# How a Small Helical Binder Meets the H12 Loop of ArsC

What does H12 of the target ask of a binder? This histidine sits in a loop of ArsC, a bacterial protein of the arsenate reductase family, and it can both stack against a side chain and share hydrogen bonds. Around it lie the positive R14, the turn from S52 to E57, P60, and a polar loop from S128 to E132.

Target, ArsC: MKPLKILYICTHNRCRSVLSEAITNQYAAKQGITNKTEKGDEPKLIAKSAGSSPAGEVHPLTLKYLTEAGYSIQGLTSNSWEDSEYMGDFQPDLLITVCDNAAGETCPIWLGSLPGLTKLHWGMADPSKSTENEEQTKANFEQAITTIEQRVAQLLQVVELPEIERKQALLNLVK

Starting binder, 72 residues: QNPVMQLYTKQDREVDAYDREVARLQRIARQNRGSKAEMMALRKIRQAKARMAKAHARSRREIREEALRQAQ

Structure prediction before any mutation:
Amino acid sequence: MKPLKILYICTHNRCRSVLSEAITNQYAAKQGITNKTEKGDEPKLIAKSAGSSPAGEVHPLTLKYLTEAGYSIQGLTSNSWEDSEYMGDFQPDLLITVCDNAAGETCPIWLGSLPGLTKLHWGMADPSKSTENEEQTKANFEQAITTIEQRVAQLLQVVELPEIERKQALLNLVK
Amino acid sequence: QNPVMQLYTKQDREVDAYDREVARLQRIARQNRGSKAEMMALRKIRQAKARMAKAHARSRREIREEALRQAQ
């Protein structure tokens, strides 16, 4: 079985896509779930995140609430998907946009083409959009983290499938 | 009032303004596919993206400089 490689996209790559990347790479280990493929050498899920207009720094509240939830923030950055040094030879199987279409937000449009790429839209409200109420901001981040954890649990089920079945299974997931 | 956090709040407002403007221009482009109005909207999006990139670079510099001042 091969890892599922995921690219998370939002506009500024400072909050939702970074949360998604960090949790996708670490959730199985945090839950005590086997994180390696059956060959034992690679993680089941491998994620990166990027933006169309990256801020260049991760939002401090993203880092704060990931840490409070027990995730490592080591190595999290804000980058363009056009940055060839950042992207290297990473070739995702799955592209996930995380902007909130239901609230009228518009996702960045990926203009590239990769053979076999599956695209999903797993929108969520941006918890970094300020309120002056710190308690509400904390609740918003905690809800975002919970939502992403539920999504990652679904991805962990898909990776157990034969590669040929993965695309249809991804398209049938509930966001 | 933490001055570093005030700079992040300023960044949040600039991000929100950019996102709203791009969303507006994308609606115009969709409603006017194949026309000059679509082309103009797409050009304005490119211009807004360039301004946002400059604002991001400025925000990174300002935040870094203020964080260094606070560490002294």
């Amino acid at each position: 079985m091969k890892p599922l490689k995921i690219l998370y996209i939002c506009t500024h790559n400072r909050c939702r896509s970074v949360l998604s990347e960090a949790i996708t790479n670490q959730y199985a280990a945090k839950q005590g779930i086997t994180n390696k493929t059956e060959k034992g050498d690679e993680p089941k899920l491998i994620a990166k995140s990027a933006g169309s207009s990256p801020a260049g720094e991760v939002h401090p509240l993203t880092l704060k609430y990931l840490t409070e939830a027990g995730y490592s923030i080591q190595g999290l950055t804000s980058n363009s998907w056009e940055d060839s040094e950042y992207m290297g030879d990473f070739q995702p199987d799955l592209l996930i946009t995380v902007c909130d279409n239901a609230a009228g937000e518009t996702c960045p449009i990926w203009l590239g083409s990769l053979p076999g790429l599956t695209k999903l839209h797993w929108g969520m409200a941006d918890p970094s959009k300020s309120t002056e109420n710190e308690e509400q901001t904390k609740a918003n981040f905690e809800q975002a983290i919970t939502t992403i954890e539920q999504r990652v649990a679904q991805l962990l089920q898909v990776v157990e499938l034969p590669e040929i079945e993965r695309k249809q299974a991804l398209l049938n997931l509930v966001k | 009032q933490n001055p570093v956090m005030q700079l992040y709040t300023k960044q949040d407002r600039e991000v929100d303004a950019y996102d709203r403007e791009v969303a507006r221009l994308q609606r115009i482009a969709r409603q006017n596919r194949g026309s000059k109005a679509e082309m103009m909207a797409l050009r304005k999006i490119r211009q807004a993206k360039a301004r946002m990139a400059k604002a991001h670079a400025r925000s990174r510099r300002e935040i870094r400089e203020e964080a260094l001042r606070q560490a002294q």

In the starting design, the binder's helix 1 lays Y8, V15 and Y18 near P60 and H12, while D12 pairs with R14. Helix 2 brings M52 and H56 to H12, and K49 and R60 to the neighboring turn. Both the structures and the outcomes below are computed, not measured: designs are judged by how good their interfaces look in predicted structures. Each trial is compared with the working design, the best found so far.

## P60 and the H12 loop

What happens when the aromatic Y8, in the binder's helix 1, becomes a lysine, Y8K?

Result: Y8K is predicted to weaken binding by a large margin, so the starting design remains the working design. Y8 packs on the target's P60 and hydrogen-bonds to E57. With K8 the model settles on no reliable placement, so its new contacts cannot be read. A likely reason is the loss of the aromatic ring against P60, which a flexible charged chain doesn't replace.

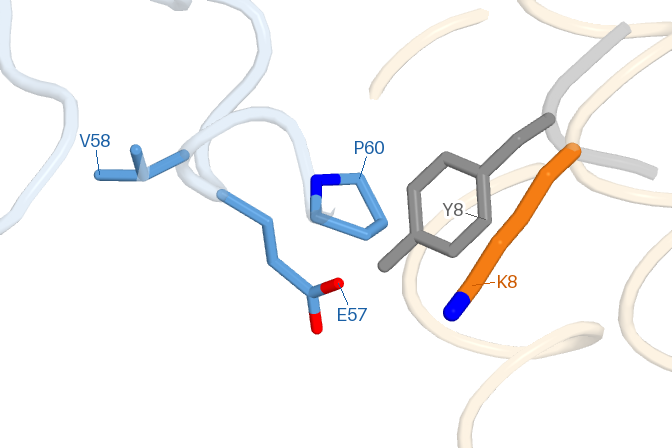
Y8K in close-up, with the old side chain gray, the new one orange, and target residues E57, V58 and P60 blue. Dashes in these pictures mark polar contacts in a single prediction; the text follows the consensus of the predictions, so the two can differ.

Can the small, greasy V15, further along helix 1, give way to an acid, V15E?

Result: V15E ranks higher, and becomes the working design. V15 only packs on the target's H12. E15 keeps that contact, adds packing on R14 and forms a salt bridge with it. Negative against positive probably explains the gain. Nearby, the binder's H56 trades its hydrogen bonds to H12 and the backbone of S53 for one to the backbone of P54.

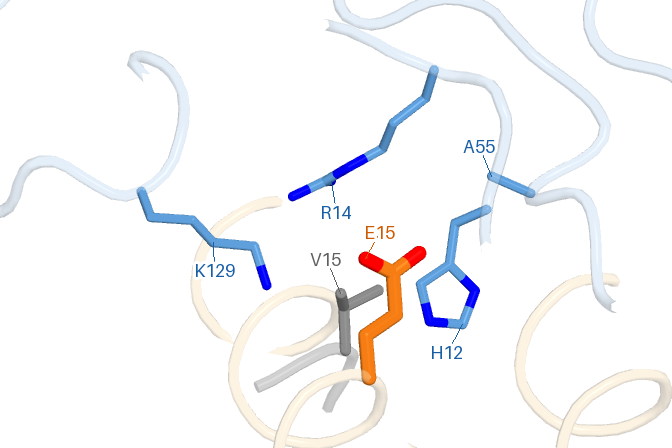
V15E in close-up, with target residues H12, R14, A55 and K129.

## The rim: E57, S130, K129 and E82

Does a positive charge late in helix 2 help, A67K?

Result: A67K ranks level with the working design, which stays unchanged. A67 has no lasting contact with the target, and K67 only grazes E57. The charges are opposite, but the touch is probably too loose to count.

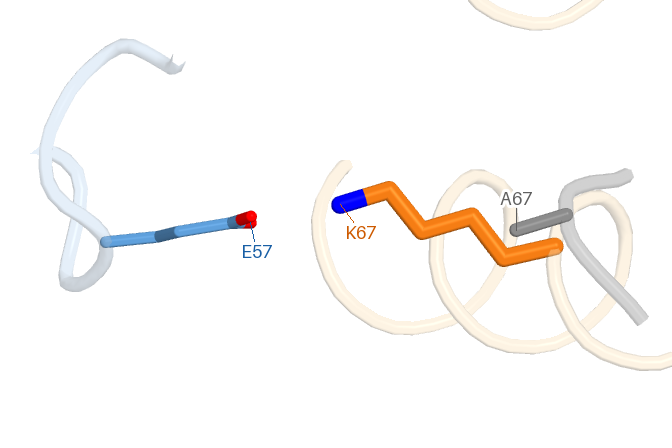
A67K in close-up, with target residue E57.

What does an acid do near the start of helix 1, T9D?

Result: T9D on its own is expected to bind about as well as before, and is not carried forward. T9 makes no steady contact, and D9 comes only lightly against the target's S130. With so little gained, an even result is unsurprising.

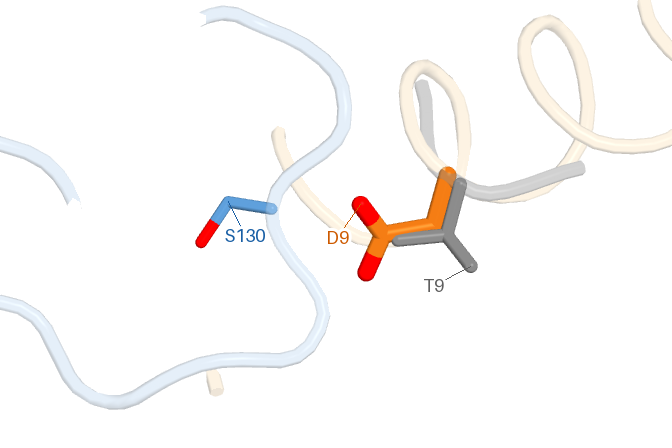
T9D in close-up, with target residue S130.

How much rests on the acid at position 16 of helix 1, if D16G removes its side chain?

Result: No real change is predicted, and the working design stands. D16 forms a salt bridge with the target's K129; G16 forms nothing steady, and Y8 also loses its hydrogen bond to E57. The model seems to give that salt bridge little weight, perhaps because it sits at the rim.

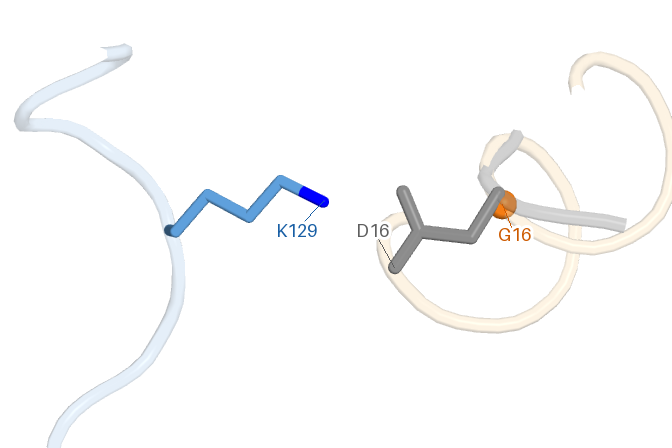
D16G in close-up, with target residue K129.

Two mutations come together here, D16N in helix 1 and K49A in helix 2. Can the binder spare both charges?

Result: The pair ranks about even with the working design, which is kept. N16 replaces the salt bridge to K129 with a hydrogen bond. K49 reaches the backbone of S52 and pairs with E82, whereas A49 merely brushes S53. Y8's hydrogen bond to E57 goes too. Neither mutation can be judged alone, but together these losses cost little in the prediction.

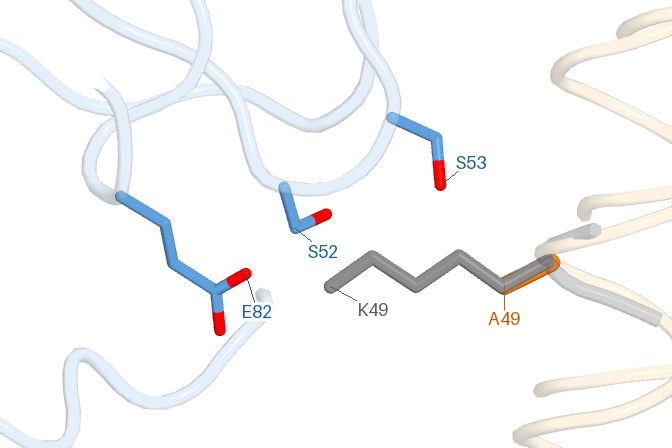
K49A in close-up, with target residues S52, S53 and E82.

## The S128 to E132 loop

What if T9D returns, this time joined by D12S one turn along helix 1?

Result: The pair is predicted to strengthen binding, and both mutations enter the working design. D9 now packs on S130 and T131 and hydrogen-bonds to T131, both side chain and backbone, despite the like charge of E132 nearby. D12 had a salt bridge with R14; S12 has a hydrogen bond there instead, adds one to the backbone of S128, and still packs on K129. The binder's Q1 also gains contacts with T131 and E132. T9D alone made no difference, so the gain may come from D12S or from the two acting together; the trial doesn't separate them.

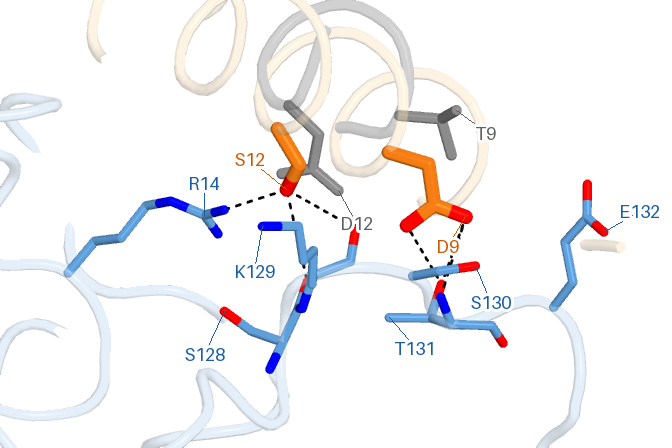
T9D and D12S in close-up, with target residues R14, S128, K129, S130, T131 and E132.

Would an aromatic ring serve better than the acid at position 9, D9Y?

Result: D9Y is expected to be a weaker binder, and D9 stays. Y9 packs on E132 but gives up the contacts with S130 and T131, and Q1 loses its own contacts with T131 and E132. The bulky ring probably suits this polar loop less well than a compact acid.

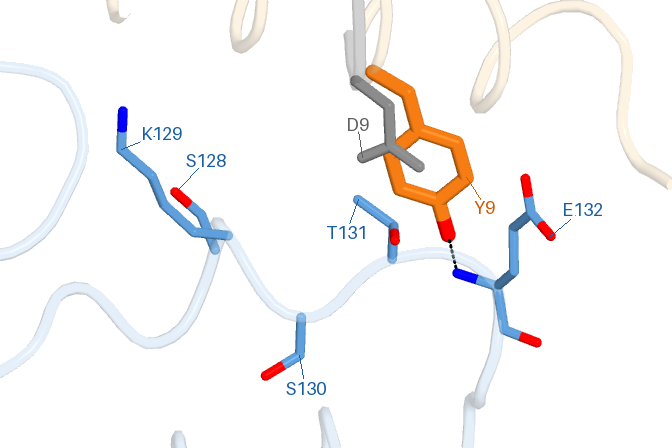
D9Y in close-up, with target residues S128, K129, S130, T131 and E132.

## Between K129, T106 and R14

Can two polar residues of helix 1 turn greasy at once, D16L and Q26L?

Result: The double mutation ranks about the same, and is not carried forward. L16 loses the salt bridge and only skims K129. Q26 and L26 alike lie loosely against the target's T106. Neither leucine finds a surface to pack on firmly, which fits the flat result.

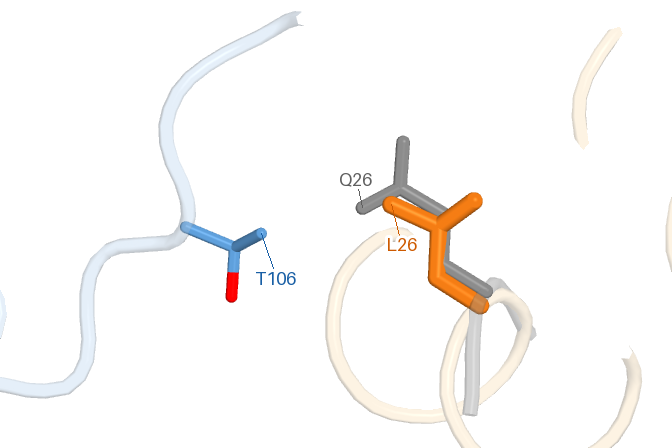
Q26L in close-up, with target residue T106.

Does a long positive chain help at position 11 of helix 1, Q11R?

Result: Q11R leaves predicted binding about where it was, so Q11 is retained. Q11 lies lightly against R14 and A55. R11 packs on E57 and forms a salt bridge with it, while S12 loses its hydrogen bond to the backbone of S128. One contact may offset the other, though the contacts alone don't settle it.

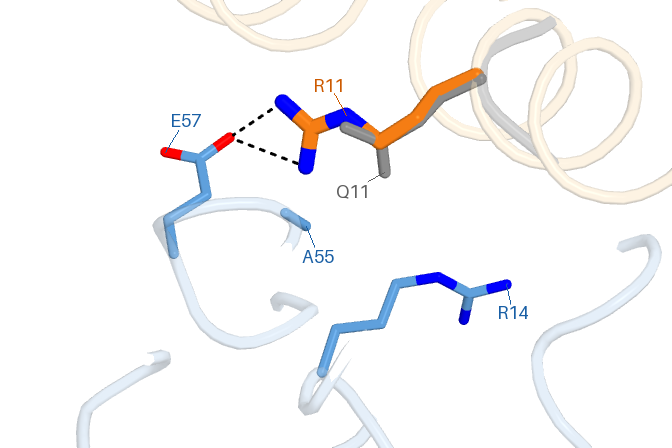
Q11R in close-up, with target residues R14, A55 and E57.

What if position 26 is shortened instead, Q26S?

Result: Q26S ranks even with the working design, which doesn't change. Q26 has only a faint touch on T106, and S26 has no steady contact at all. There was little to lose here.

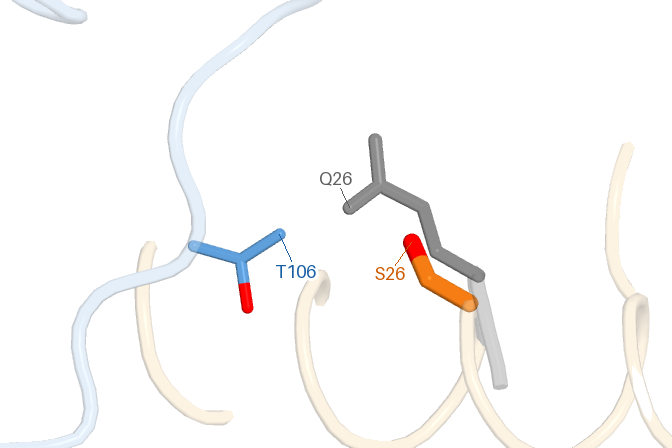
Q26S in close-up, with target residue T106.

## H12 and the S53 to A55 turn

Two greasy mutations arrive together, Q11F in helix 1 and M52I in helix 2. How does the site take them?

Result: The pair ranks lower, and the working design is kept. F11 finds no steady partner. M52 packs on H12, but I52 only skims H12 and S53. S12 also loses its contacts with R14, S128 and K129. The weaker hold on H12 may matter, but the trial can't assign blame to either mutation.

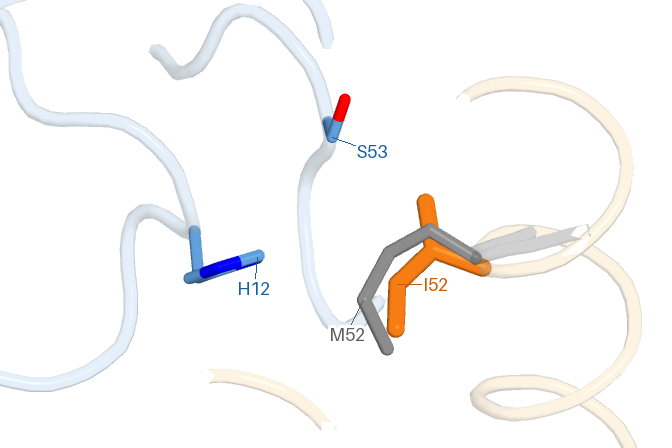
M52I in close-up, with target residues H12 and S53.

H56 sits in helix 2, facing this turn. Can a larger, positive arginine take its place, H56R?

Result: H56R is predicted to weaken binding, and H56 stays. H56 packs on H12 and A55 and hydrogen-bonds to the backbone of P54. R56 still packs on A55 and gains hydrogen bonds to H12 and S53, yet ranks lower. The count of polar contacts doesn't explain this; the bulkier, charged chain may simply fit less well.

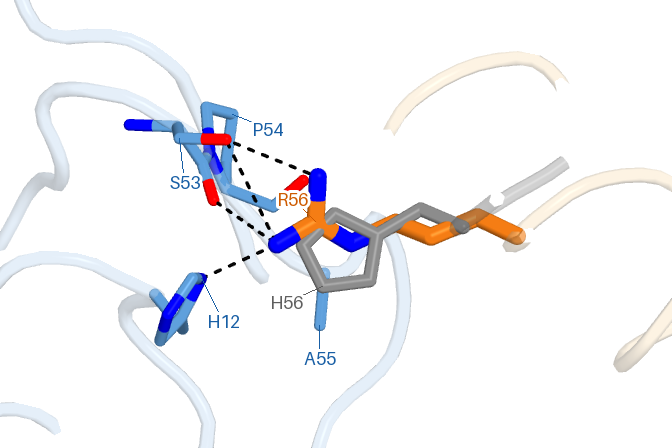
H56R in close-up, with target residues H12, S53, P54 and A55.

Does trimming a greasy side chain in helix 2 matter, I63V?

Result: I63V makes no clear difference to predicted binding, and the working design stays. I63 has no steady contact with the target, and V63 just reaches E57. Such a small change in size, away from the main contacts, offers little to gain or lose.

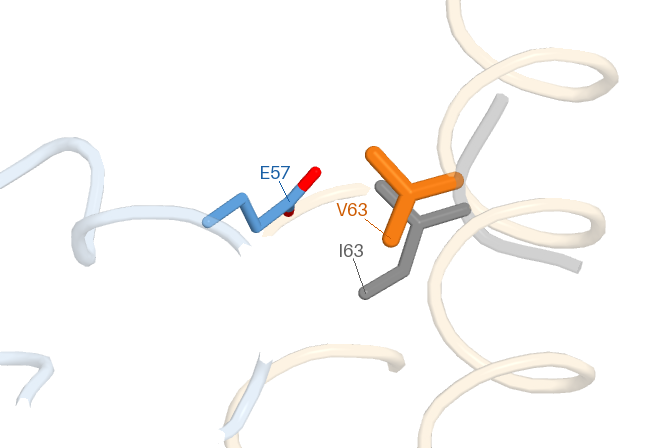
I63V in close-up, with target residue E57.

Can a ring replace the acid beside K129, D16Y?

Result: D16Y ranks about level, so D16 remains. Y16 gives up the salt bridge but packs on K129, while R60 loses its packing on E57. Contact with the lysine persists in another form, and this position again appears tolerant.

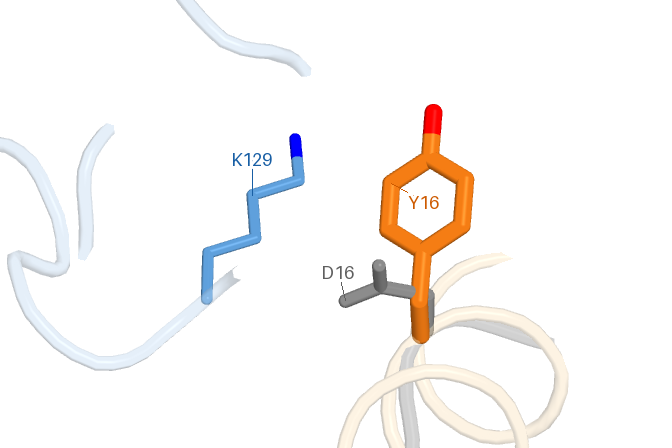
D16Y in close-up, with target residue K129.

Are the hydrogen bonds of S12 needed, if S12A removes its hydroxyl?

Result: S12A is expected to bind about equally well, and is not adopted. S12 hydrogen-bonds to R14 and to the backbone of S128; A12 keeps only the packing on K129. Those two hydrogen bonds therefore seem to add little by themselves in the model.

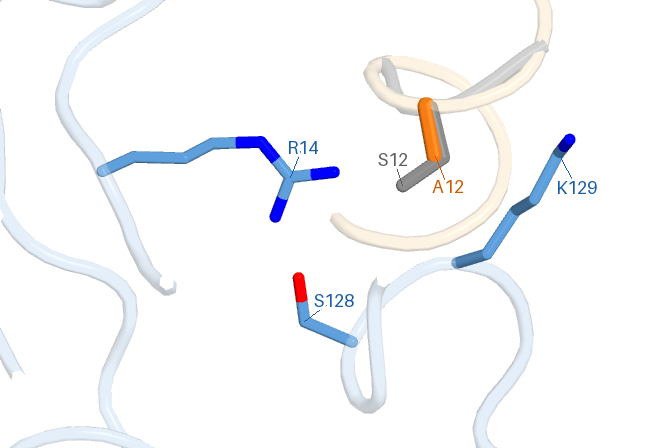
S12A in close-up, with target residues R14, S128 and K129.

Would an aromatic ring at position 52 of helix 2 hold H12 better than methionine, M52Y?

Result: M52Y ranks lower, and M52 is kept. Y52 still packs on H12, so that contact doesn't explain the drop. S12 loses its contacts with S128 and K129, and M5 moves from T131 to P60. A bulkier, more rigid side chain may disturb the fit around it.

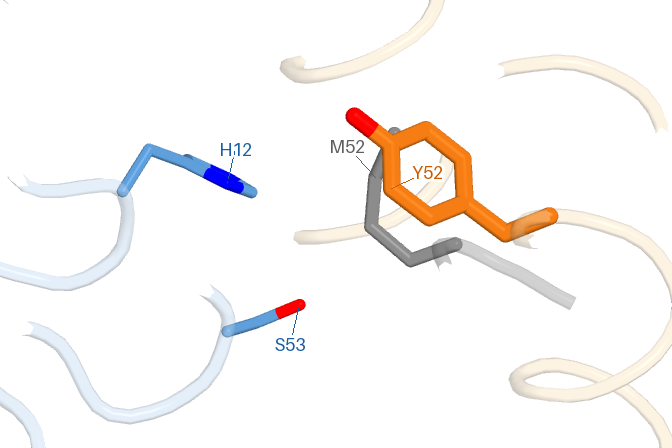
M52Y in close-up, with target residues H12 and S53.

And a large ring at position 56, H56W?

Result: H56W is predicted to weaken binding by a large margin, leaving the working design in place. W56 packs on H12, P54 and A55 but loses the hydrogen bond to the backbone of P54. Elsewhere Y8 lets go of E57 and S12 of R14. More packing surface doesn't compensate; the tryptophan is probably too large here.

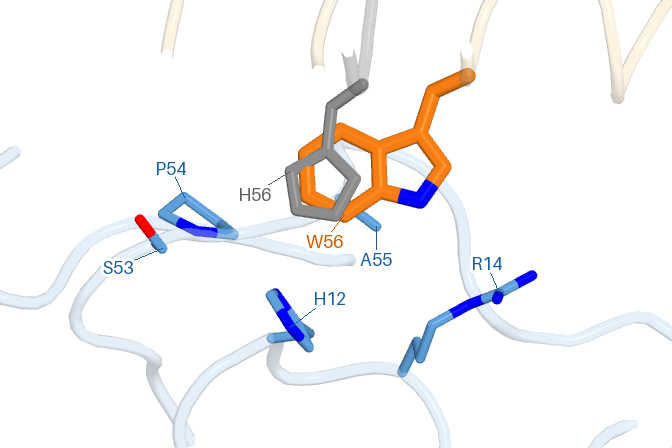
H56W in close-up, with target residues H12, R14, S53, P54 and A55.

## The final design

The best design overall carries V15E, T9D and D12S, and ranks far higher than the start in predicted binding.

Final binder: QNPVMQLYDKQSREEDAYDREVARLQRIARQNRGSKAEMMALRKIRQAKARMAKAHARSRREIREEALRQAQ

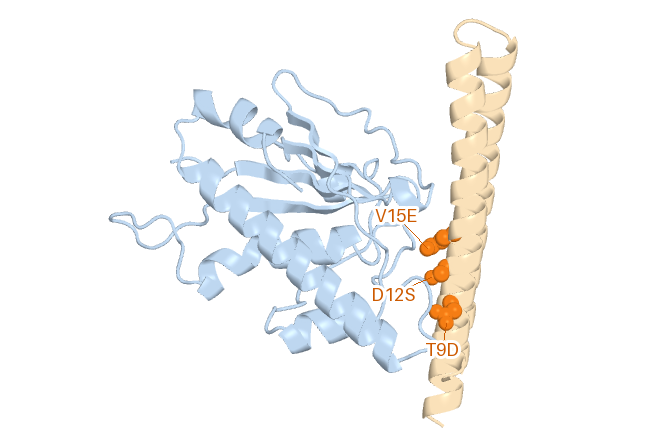
The whole final complex, with the target pale blue, the binder pale orange, and the side chains that differ from the start shown as orange spheres.

## What this target wants from a binder

The predictions favor a medium-sized side chain at each point where helix 2 meets H12: histidine at 56, where both arginine and tryptophan rank lower, and methionine at 52, where tyrosine does. Isoleucine at 52 was tried only alongside Q11F, so its part stays uncertain. At position 8 they favor tyrosine over lysine against P60 and E57.

Charge pays where it meets R14: glutamate at 15 is the clearest single gain. Near S130 and T131, aspartate at 9 ranks above tyrosine, but its benefit over threonine appeared only together with D12S. At 12, serine and alanine rank alike, so the serine's hydrogen bonds are not a firm requirement.

Positions 16 and 26 tolerate every change tried, some of them in pairs, and 63 and 67 tolerate the one change each received. What the predictions advise against is bulk around H12 and the assumption that an added contact always helps.